Q: The target is a DUF1871 domain-containing protein from Bacteroidota, possibly just one domain of it: MNKEHINKVKVLLTEWNPLGKQSVQITDLNNYDTEATDILRHIKKTNTVERINKIINTVMSEAFRIHLDPFKSKNIAEQIHSILNEK

The starting binder is a nanobody: QVQLVESGGGPVEAGGSLRLSCAASGRNINLYRIAWFRQAPGKEREFLSVLFFLNGNESIADSVKGRFTMSRDPAKITVYLQMNGLKPEDTAVYYCAAVNIFLQRDPYTPEGYDDWGQGTQVTVSS

Here is the predicted structure of the unmutated complex.
Amino acid sequence: MNKEHINKVKVLLTEWNPLGKQSVQITDLNNYDTEATDILRHIKKTNTVERINKIINTVMSEAFRIHLDPFKSKNIAEQIHSILNEK
Amino acid sequence: QVQLVESGGGPVEAGGSLRLSCAASGRNINLYRIAWFRQAPGKEREFLSVLFFLNGNESIADSVKGRFTMSRDPAKITVYLQMNGLKPEDTAVYYCAAVNIFLQRDPYTPEGYDDWGQGTQVTVSS
Repeated sequence: MNKEHINKVKVLLTEWNPLGKQSVQITDLNNYDTEATDILRHIKKTNTVERINKIINTVMSEAFRIHLDPFKSKNIAEQIHSILNEK
Repeated sequence: QVQLVESGGGPVEAGGSLRLSCAASGRNINLYRIAWFRQAPGKEREFLSVLFFLNGNESIADSVKGRFTMSRDPAKITVYLQMNGLKPEDTAVYYCAAVNIFLQRDPYTPEGYDDWGQGTQVTVSS
């Protein structure tokens, strides 16, 4: 597992903050560290943006019982795809 | 790195309004924060507002809350600062600034930003 990739995904999730104001109530969120790790554990460099988006939604739903708008999370999936395919 | 161009400054009478624009261009602009700062003569740069492109959230300094509003054009990479109820103490050079979110800098200080526009002068007369 690439630590640099985990840190970048944590930044993406923290900046996006799909939990909104409720995030301040989760004291062990640690910038979505668990979710970033779980997402990266389940994806490959060859996965499509659509596949990555489904994995994001599954991880976030399982962790927080939230429904993400797939159109909004697609932007995050695109960024994760780009991170994995950087030189 | 992004390129930033401010416009819309100029002279205005006290109580008046101005709308500043910051045209941003560059690769992966959604991965940047864009902020407005101002610098009055003899003073340090002062934070006014920041837009987080990735989620569309914004923050505005308490000193100008209620008078200044930040917005963006959803079709373009242009950020606006609407300034109402202008006072002589609002006279300053207004700058937009940008930083890549992966640098994890403080969004509320000038040191948190790497890319700066040239500035646009706002002069509020009595």

How does it sit?

A: All structures and binding effects here are computed, not measured. Numbering runs sequentially along each chain rather than following an antibody scheme.

The nanobody lies against a helical surface. In CDR1, L31 touches the target's Q79, and R33 forms a salt bridge with its E15. In CDR2, F52 rests on E15, L54 meets the target's L12, E15, W16 and I76, and N55 leans on W16 while hydrogen-bonding to the backbone of E15 and W16. In CDR3, I101 covers the target's V11 and E15, F102 its K8, V11 and L12, and Q104 its V11. This design is the first baseline.

Q: What does L54A do to the nanobody?

A: It is predicted to weaken binding. Leucine reaches the target's L12, E15, W16 and I76, whereas the alanine mutant has no reliable placement. A methyl group is probably too short to cover that largely nonpolar patch.

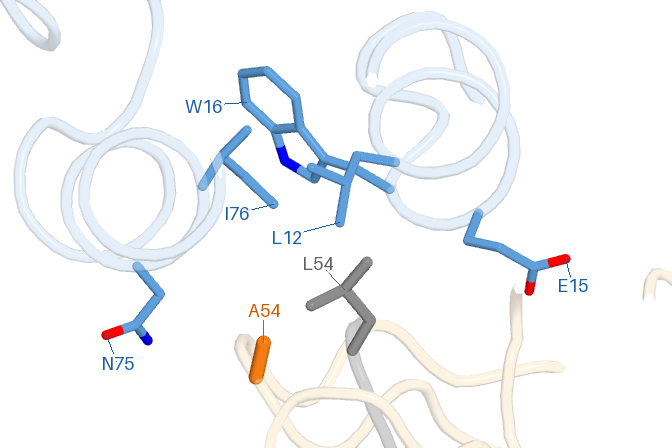
L54A beside the target's L12, E15, W16, N75 and I76, with the old side chain gray, the new one orange and target residues blue. Only one of the repeated predictions is pictured each time, with dashes for its possible hydrogen bonds; only those that persist from model to model count as bonds in the text.

Q: And F52K?

A: The mutant ranks lower. Its position is uncertain, so no pairing of lysine with the target's E15 can be claimed. A flexible, charged chain may be a poor substitute for the flat ring resting there.

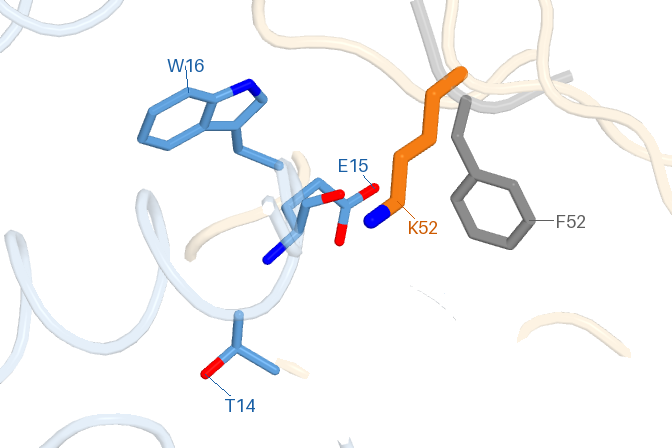
F52K, overlaid on the baseline pose, near the target's T14, E15 and W16.

Q: What about F52L/N55R/F102P?

A: Together they are predicted to destabilize the complex. They replace the rings against the target's E15 and K8/V11/L12 patch, plus the asparagine that bonds to its backbone. No dependable pose emerges, and no single change can be blamed.

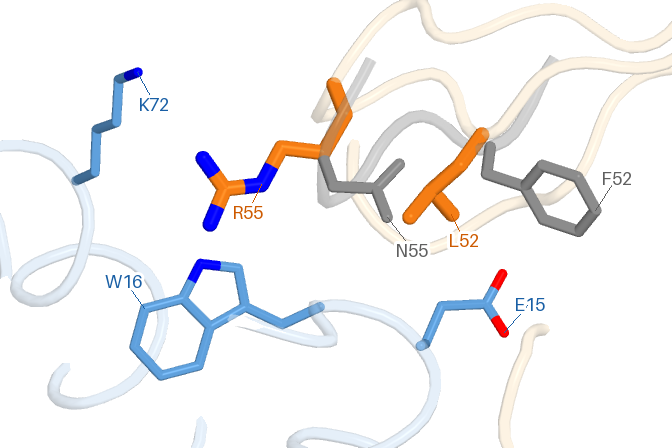
N55R and F52L, overlaid on the baseline pose, with the target's E15, W16 and K72.

Q: How does L54E/I101L/F102Y fare?

A: It is expected to reduce affinity, and its contacts are unresolved. Glutamate near the target's L12, W16 and acidic E15 could be costly, but the side chains over V11 change too.

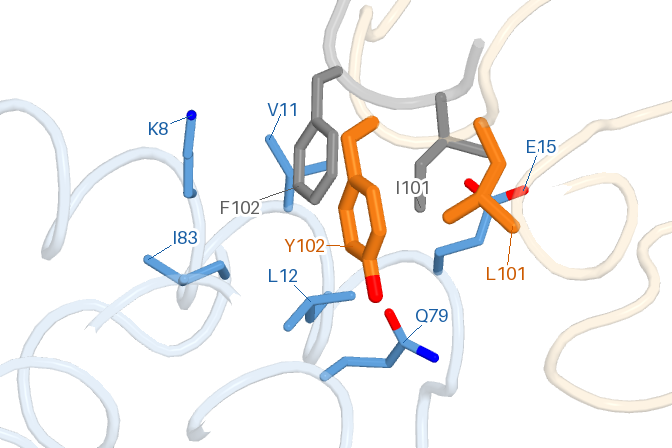
F102Y and I101L, overlaid on the baseline pose, with the target's K8, V11, L12, E15, Q79 and I83.

Q: Suppose F52 becomes tryptophan, F52W?

A: That ranks lower, with no trustworthy pose. Since lysine also falls short, the spot against the target's E15 may suit phenylalanine's particular size and shape.

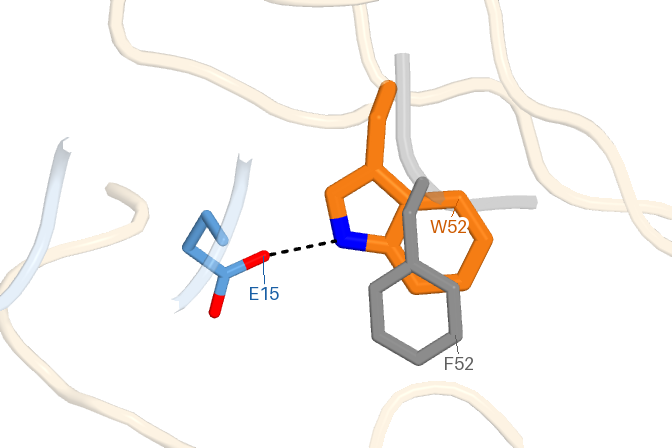
F52W next to the target's E15.

Q: What happens with R33T/L54E/I101F?

A: The combination is predicted to weaken binding. It removes the charge that pairs with the target's E15, puts an acid by W16 and adds bulk over V11. With the placement uncertain, these effects cannot be separated.

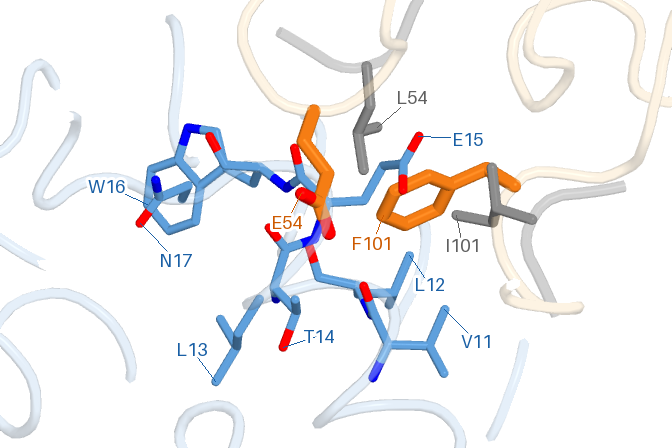
L54E and I101F, overlaid on the baseline pose, with the target's V11 through N17.

Q: And R33W alone?

A: Affinity is expected to fall, and the mutant finds no convincing position. Tryptophan is large but neutral, so it cannot replace arginine's salt bridge to the target's E15.

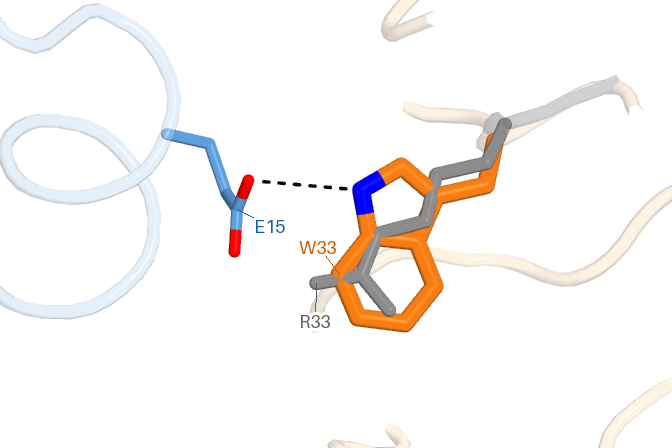
R33W beside the target's E15.

Q: What about R33M?

A: It ranks lower, again without a settled pose. Methionine is long and flexible like arginine, which suggests that the target's E15 needs the positive charge.

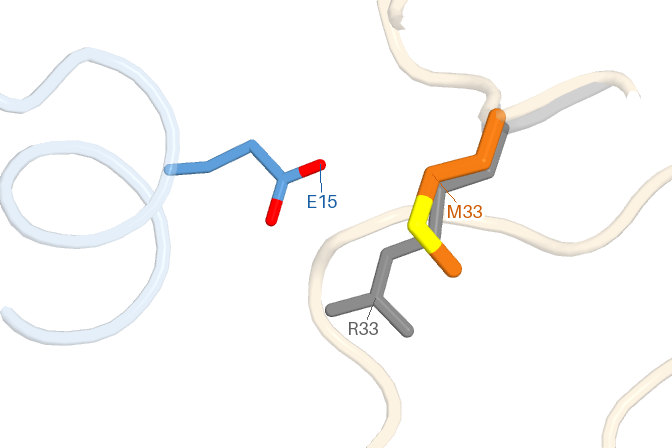
R33M, overlaid on the baseline pose, beside the target's E15.

Q: What does L54P do?

A: It is predicted to destabilize the complex, and the new contacts cannot be determined. Proline lacks leucine's reach toward the target's L12, W16 and I76, and may also distort CDR2.

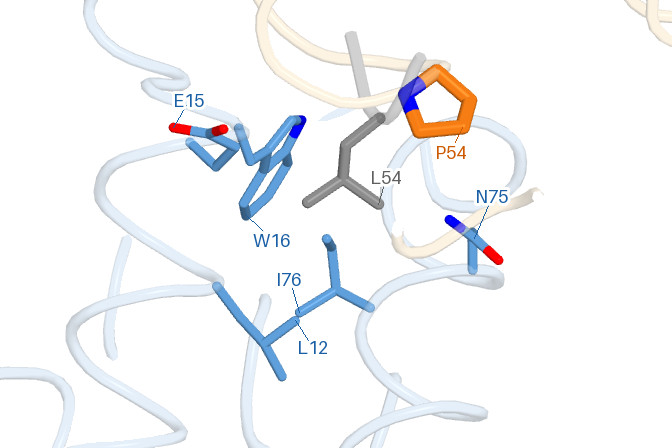
L54P with the target's L12, E15, W16, N75 and I76.

Q: And P107R, in CDR3?

A: This is predicted to strengthen binding, and it becomes the baseline. Proline makes no consistent contact, whereas arginine joins R33 in a salt bridge to the target's E15, a plausible source of the gain.

The neighbors shift as well. F52 gains the target's W16 and I101 its L12. L54 leaves L12 and E15 and picks up N75, while N55 loses its hydrogen bond to the E15 backbone.

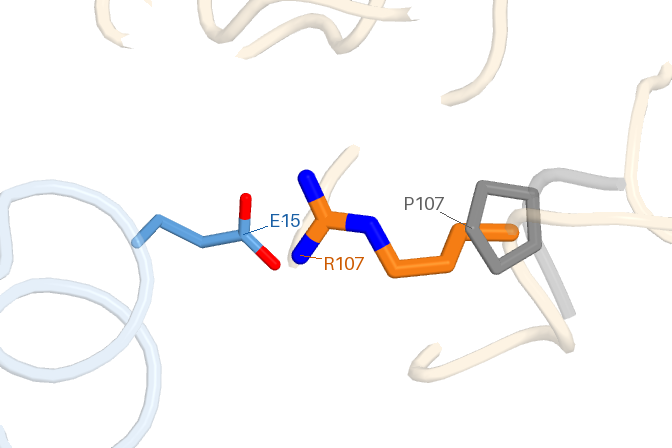
P107R with the target's E15.

Q: On that baseline, what does N55L do?

A: It ranks far higher and is carried forward with P107R. Asparagine now only grazes the target's W16, while leucine nestles against W16, K72 and I76. The ring, the lysine's carbon chain and the isoleucine offer a greasy surface that probably suits leucine better than an amide. F102 also gains contact with the target's L12, while F52 loses W16 and I101 loses L12.

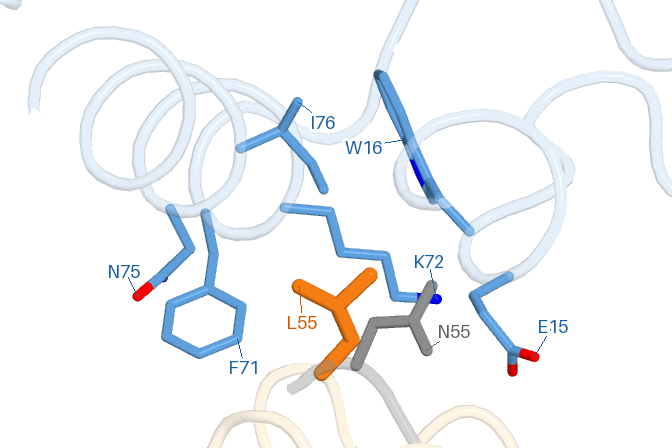
N55L among the target's E15, W16, F71, K72, N75 and I76.

Q: How about L31N?

A: It is expected to reduce affinity. Leucine's contact with the target's Q79 gives way to a hydrogen bond with the same residue. That bond may not repay the lost packing and the cost of stripping water from the amides.

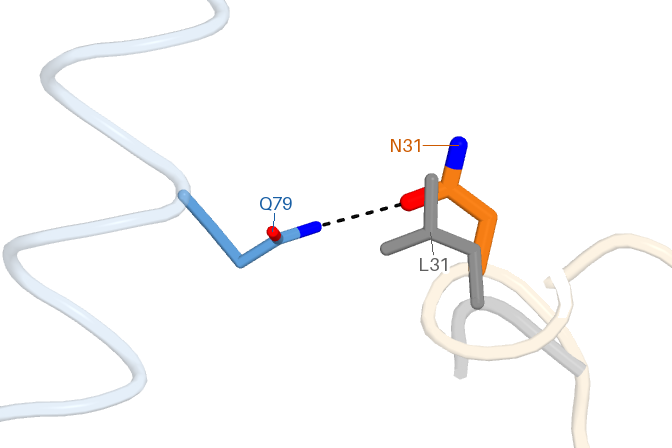
L31N beside the target's Q79.

Q: And L54N?

A: Binding is predicted to weaken. In this baseline, L54 lies against the target's N75 and Q79. Asparagine instead makes a backbone hydrogen bond with N75, and L31 loses its contact with Q79. Leucine's nonpolar bulk seems to matter even beside polar residues.

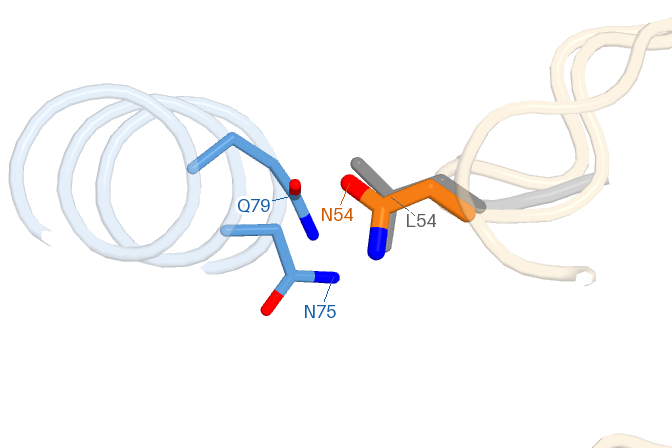
L54N with the target's N75 and Q79.

Q: What comes of F52G/L55N/I101L?

A: It ranks far lower and cannot be placed reliably. It removes the ring on the target's E15, reshapes the side chain over V11 and undoes N55L. That reversal probably contributes, given the earlier comparison at position 55.

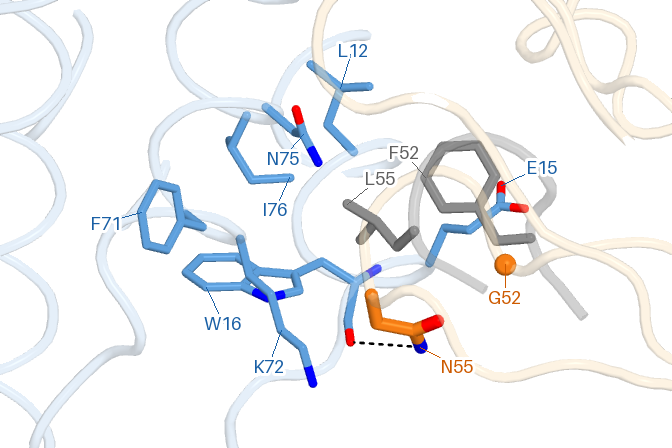
L55N and F52G with the target's L12, E15, W16, F71, K72, N75 and I76.

Q: And R33T/L55I/F102R?

A: This is predicted to destabilize the complex severely, leaving the pose uncertain. It gives up R33's bridge to the target's E15, alters the branching against W16 and brings a positive charge toward K8. Any of these could matter.

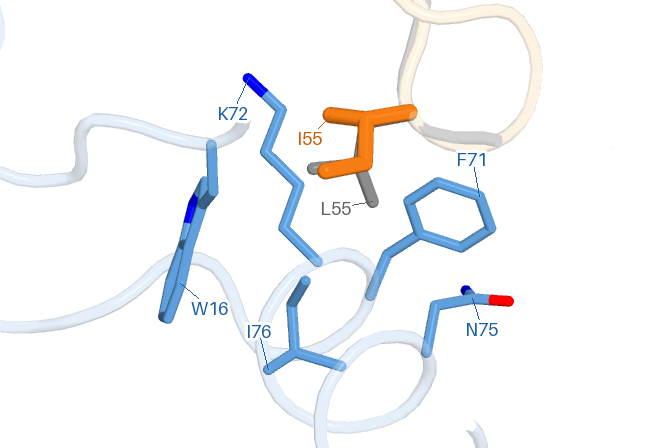
L55I, overlaid on the baseline pose, with the target's W16, F71, K72, N75 and I76.

Q: What about L55Y/N57S/F102M?

A: A large drop in affinity is expected, with no clear pose. In the baseline, N57 hydrogen-bonds to the backbone of the target's E15 and W16, and serine may be too short for that. But the side chains at the W16 and V11 patches change as well.

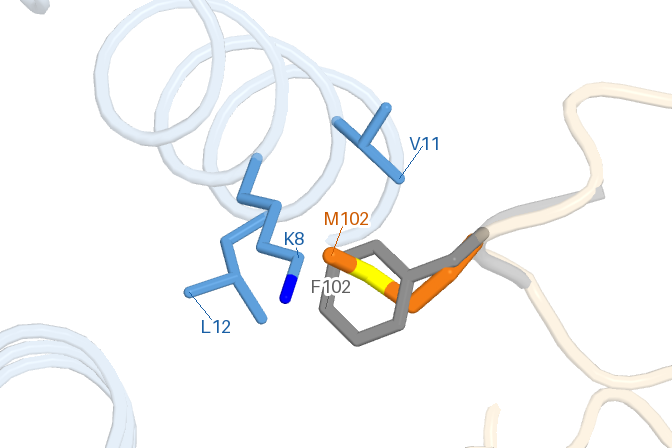
F102M, overlaid on the baseline pose, with the target's K8, V11 and L12.

Q: What does L55Y do by itself?

A: It ranks far lower. Tyrosine keeps the target's W16 and I76, trades packing on K72 for N75, and hydrogen-bonds to the backbone of K72 and I76. F52 gains W16, L54 loses Q79, and the nanobody's K65 is no longer close to the target's like-charged K21. These contacts do not explain so large a drop, though the ring may fit less comfortably than leucine.

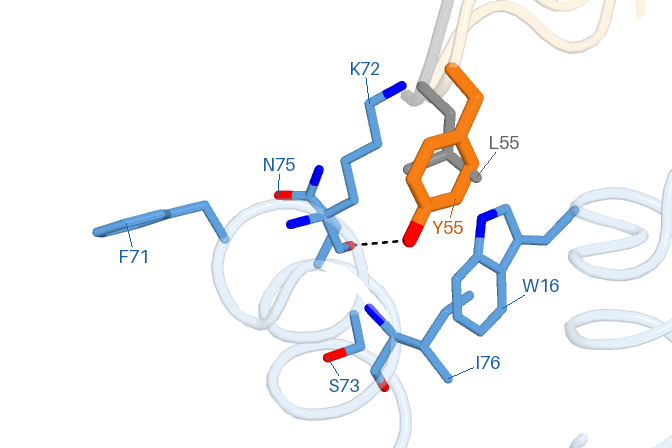
L55Y among the target's W16, F71, K72, S73, N75 and I76.

Q: And I101F alone?

A: It is predicted to weaken binding sharply, and no credible pose remains. Isoleucine fits against the target's V11 and E15, where a rigid ring may be too bulky.

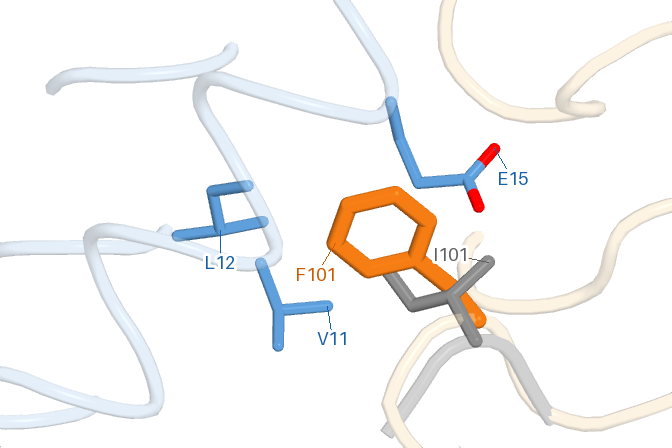
I101F, overlaid on the baseline pose, with the target's V11, L12 and E15.

Q: What about L31R/Q104E/D106G?

A: The set is expected to enhance affinity and becomes the baseline. Where leucine touches only the target's Q79, arginine hydrogen-bonds to Q79 and S82 and forms a salt bridge with E86. E104 rests on V11 as glutamine does, and position 106 has no steady contact before or after. Arginine's reach and charge offer an explanation, but no mutant isolates it.

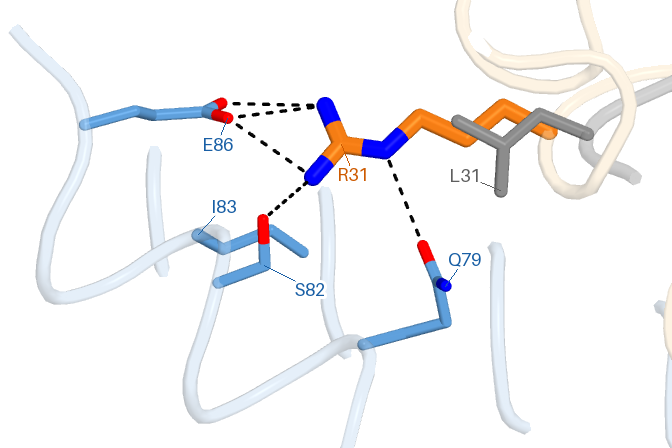
L31R with the target's Q79, S82, I83 and E86.

Q: Which design is best overall?

A: The one carrying L31R/N55L/Q104E/D106G/P107R, which ranks far higher than the start and has a confidently predicted interface: QVQLVESGGGPVEAGGSLRLSCAASGRNINRYRIAWFRQAPGKEREFLSVLFFLLGNESIADSVKGRFTMSRDPAKITVYLQMNGLKPEDTAVYYCAAVNIFLERGRYTPEGYDDWGQGTQVTVSS

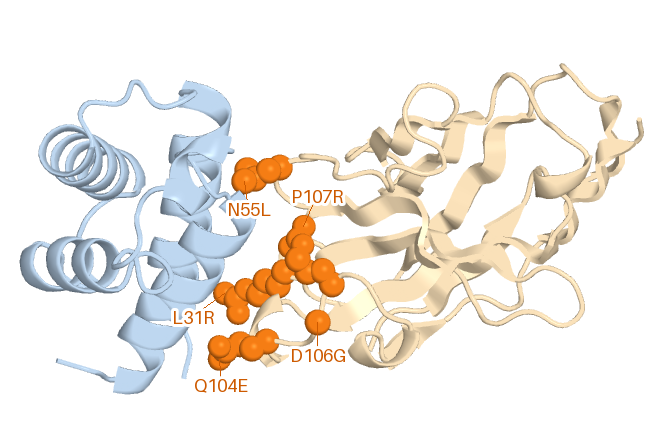
The final complex, with the target pale blue, the nanobody pale orange and the changed side chains as orange spheres.

Q: What does this target want from a binder?

A: The predictions favor positive charge at the target's E15, supplied by R33 and R107, with F52 resting alongside and N57 bonding to the backbone. They favor leucine at nanobody position 55, against the target's W16, K72 and I76, and at 54, against N75 and Q79. I101 and F102 cover the patch around the target's V11, although F102 is never changed alone. At 31, a long, positive side chain reaching the target's S82 and E86 looks useful, with the caveat that it arrives with other changes.

They argue against neutralizing R33, replacing F52 with lysine or tryptophan, making L54 smaller or polar, and putting tyrosine at 55 or phenylalanine at 101. Trading a fitted leucine for a hydrogen bond is disfavored at 31, 54 and 55 alike.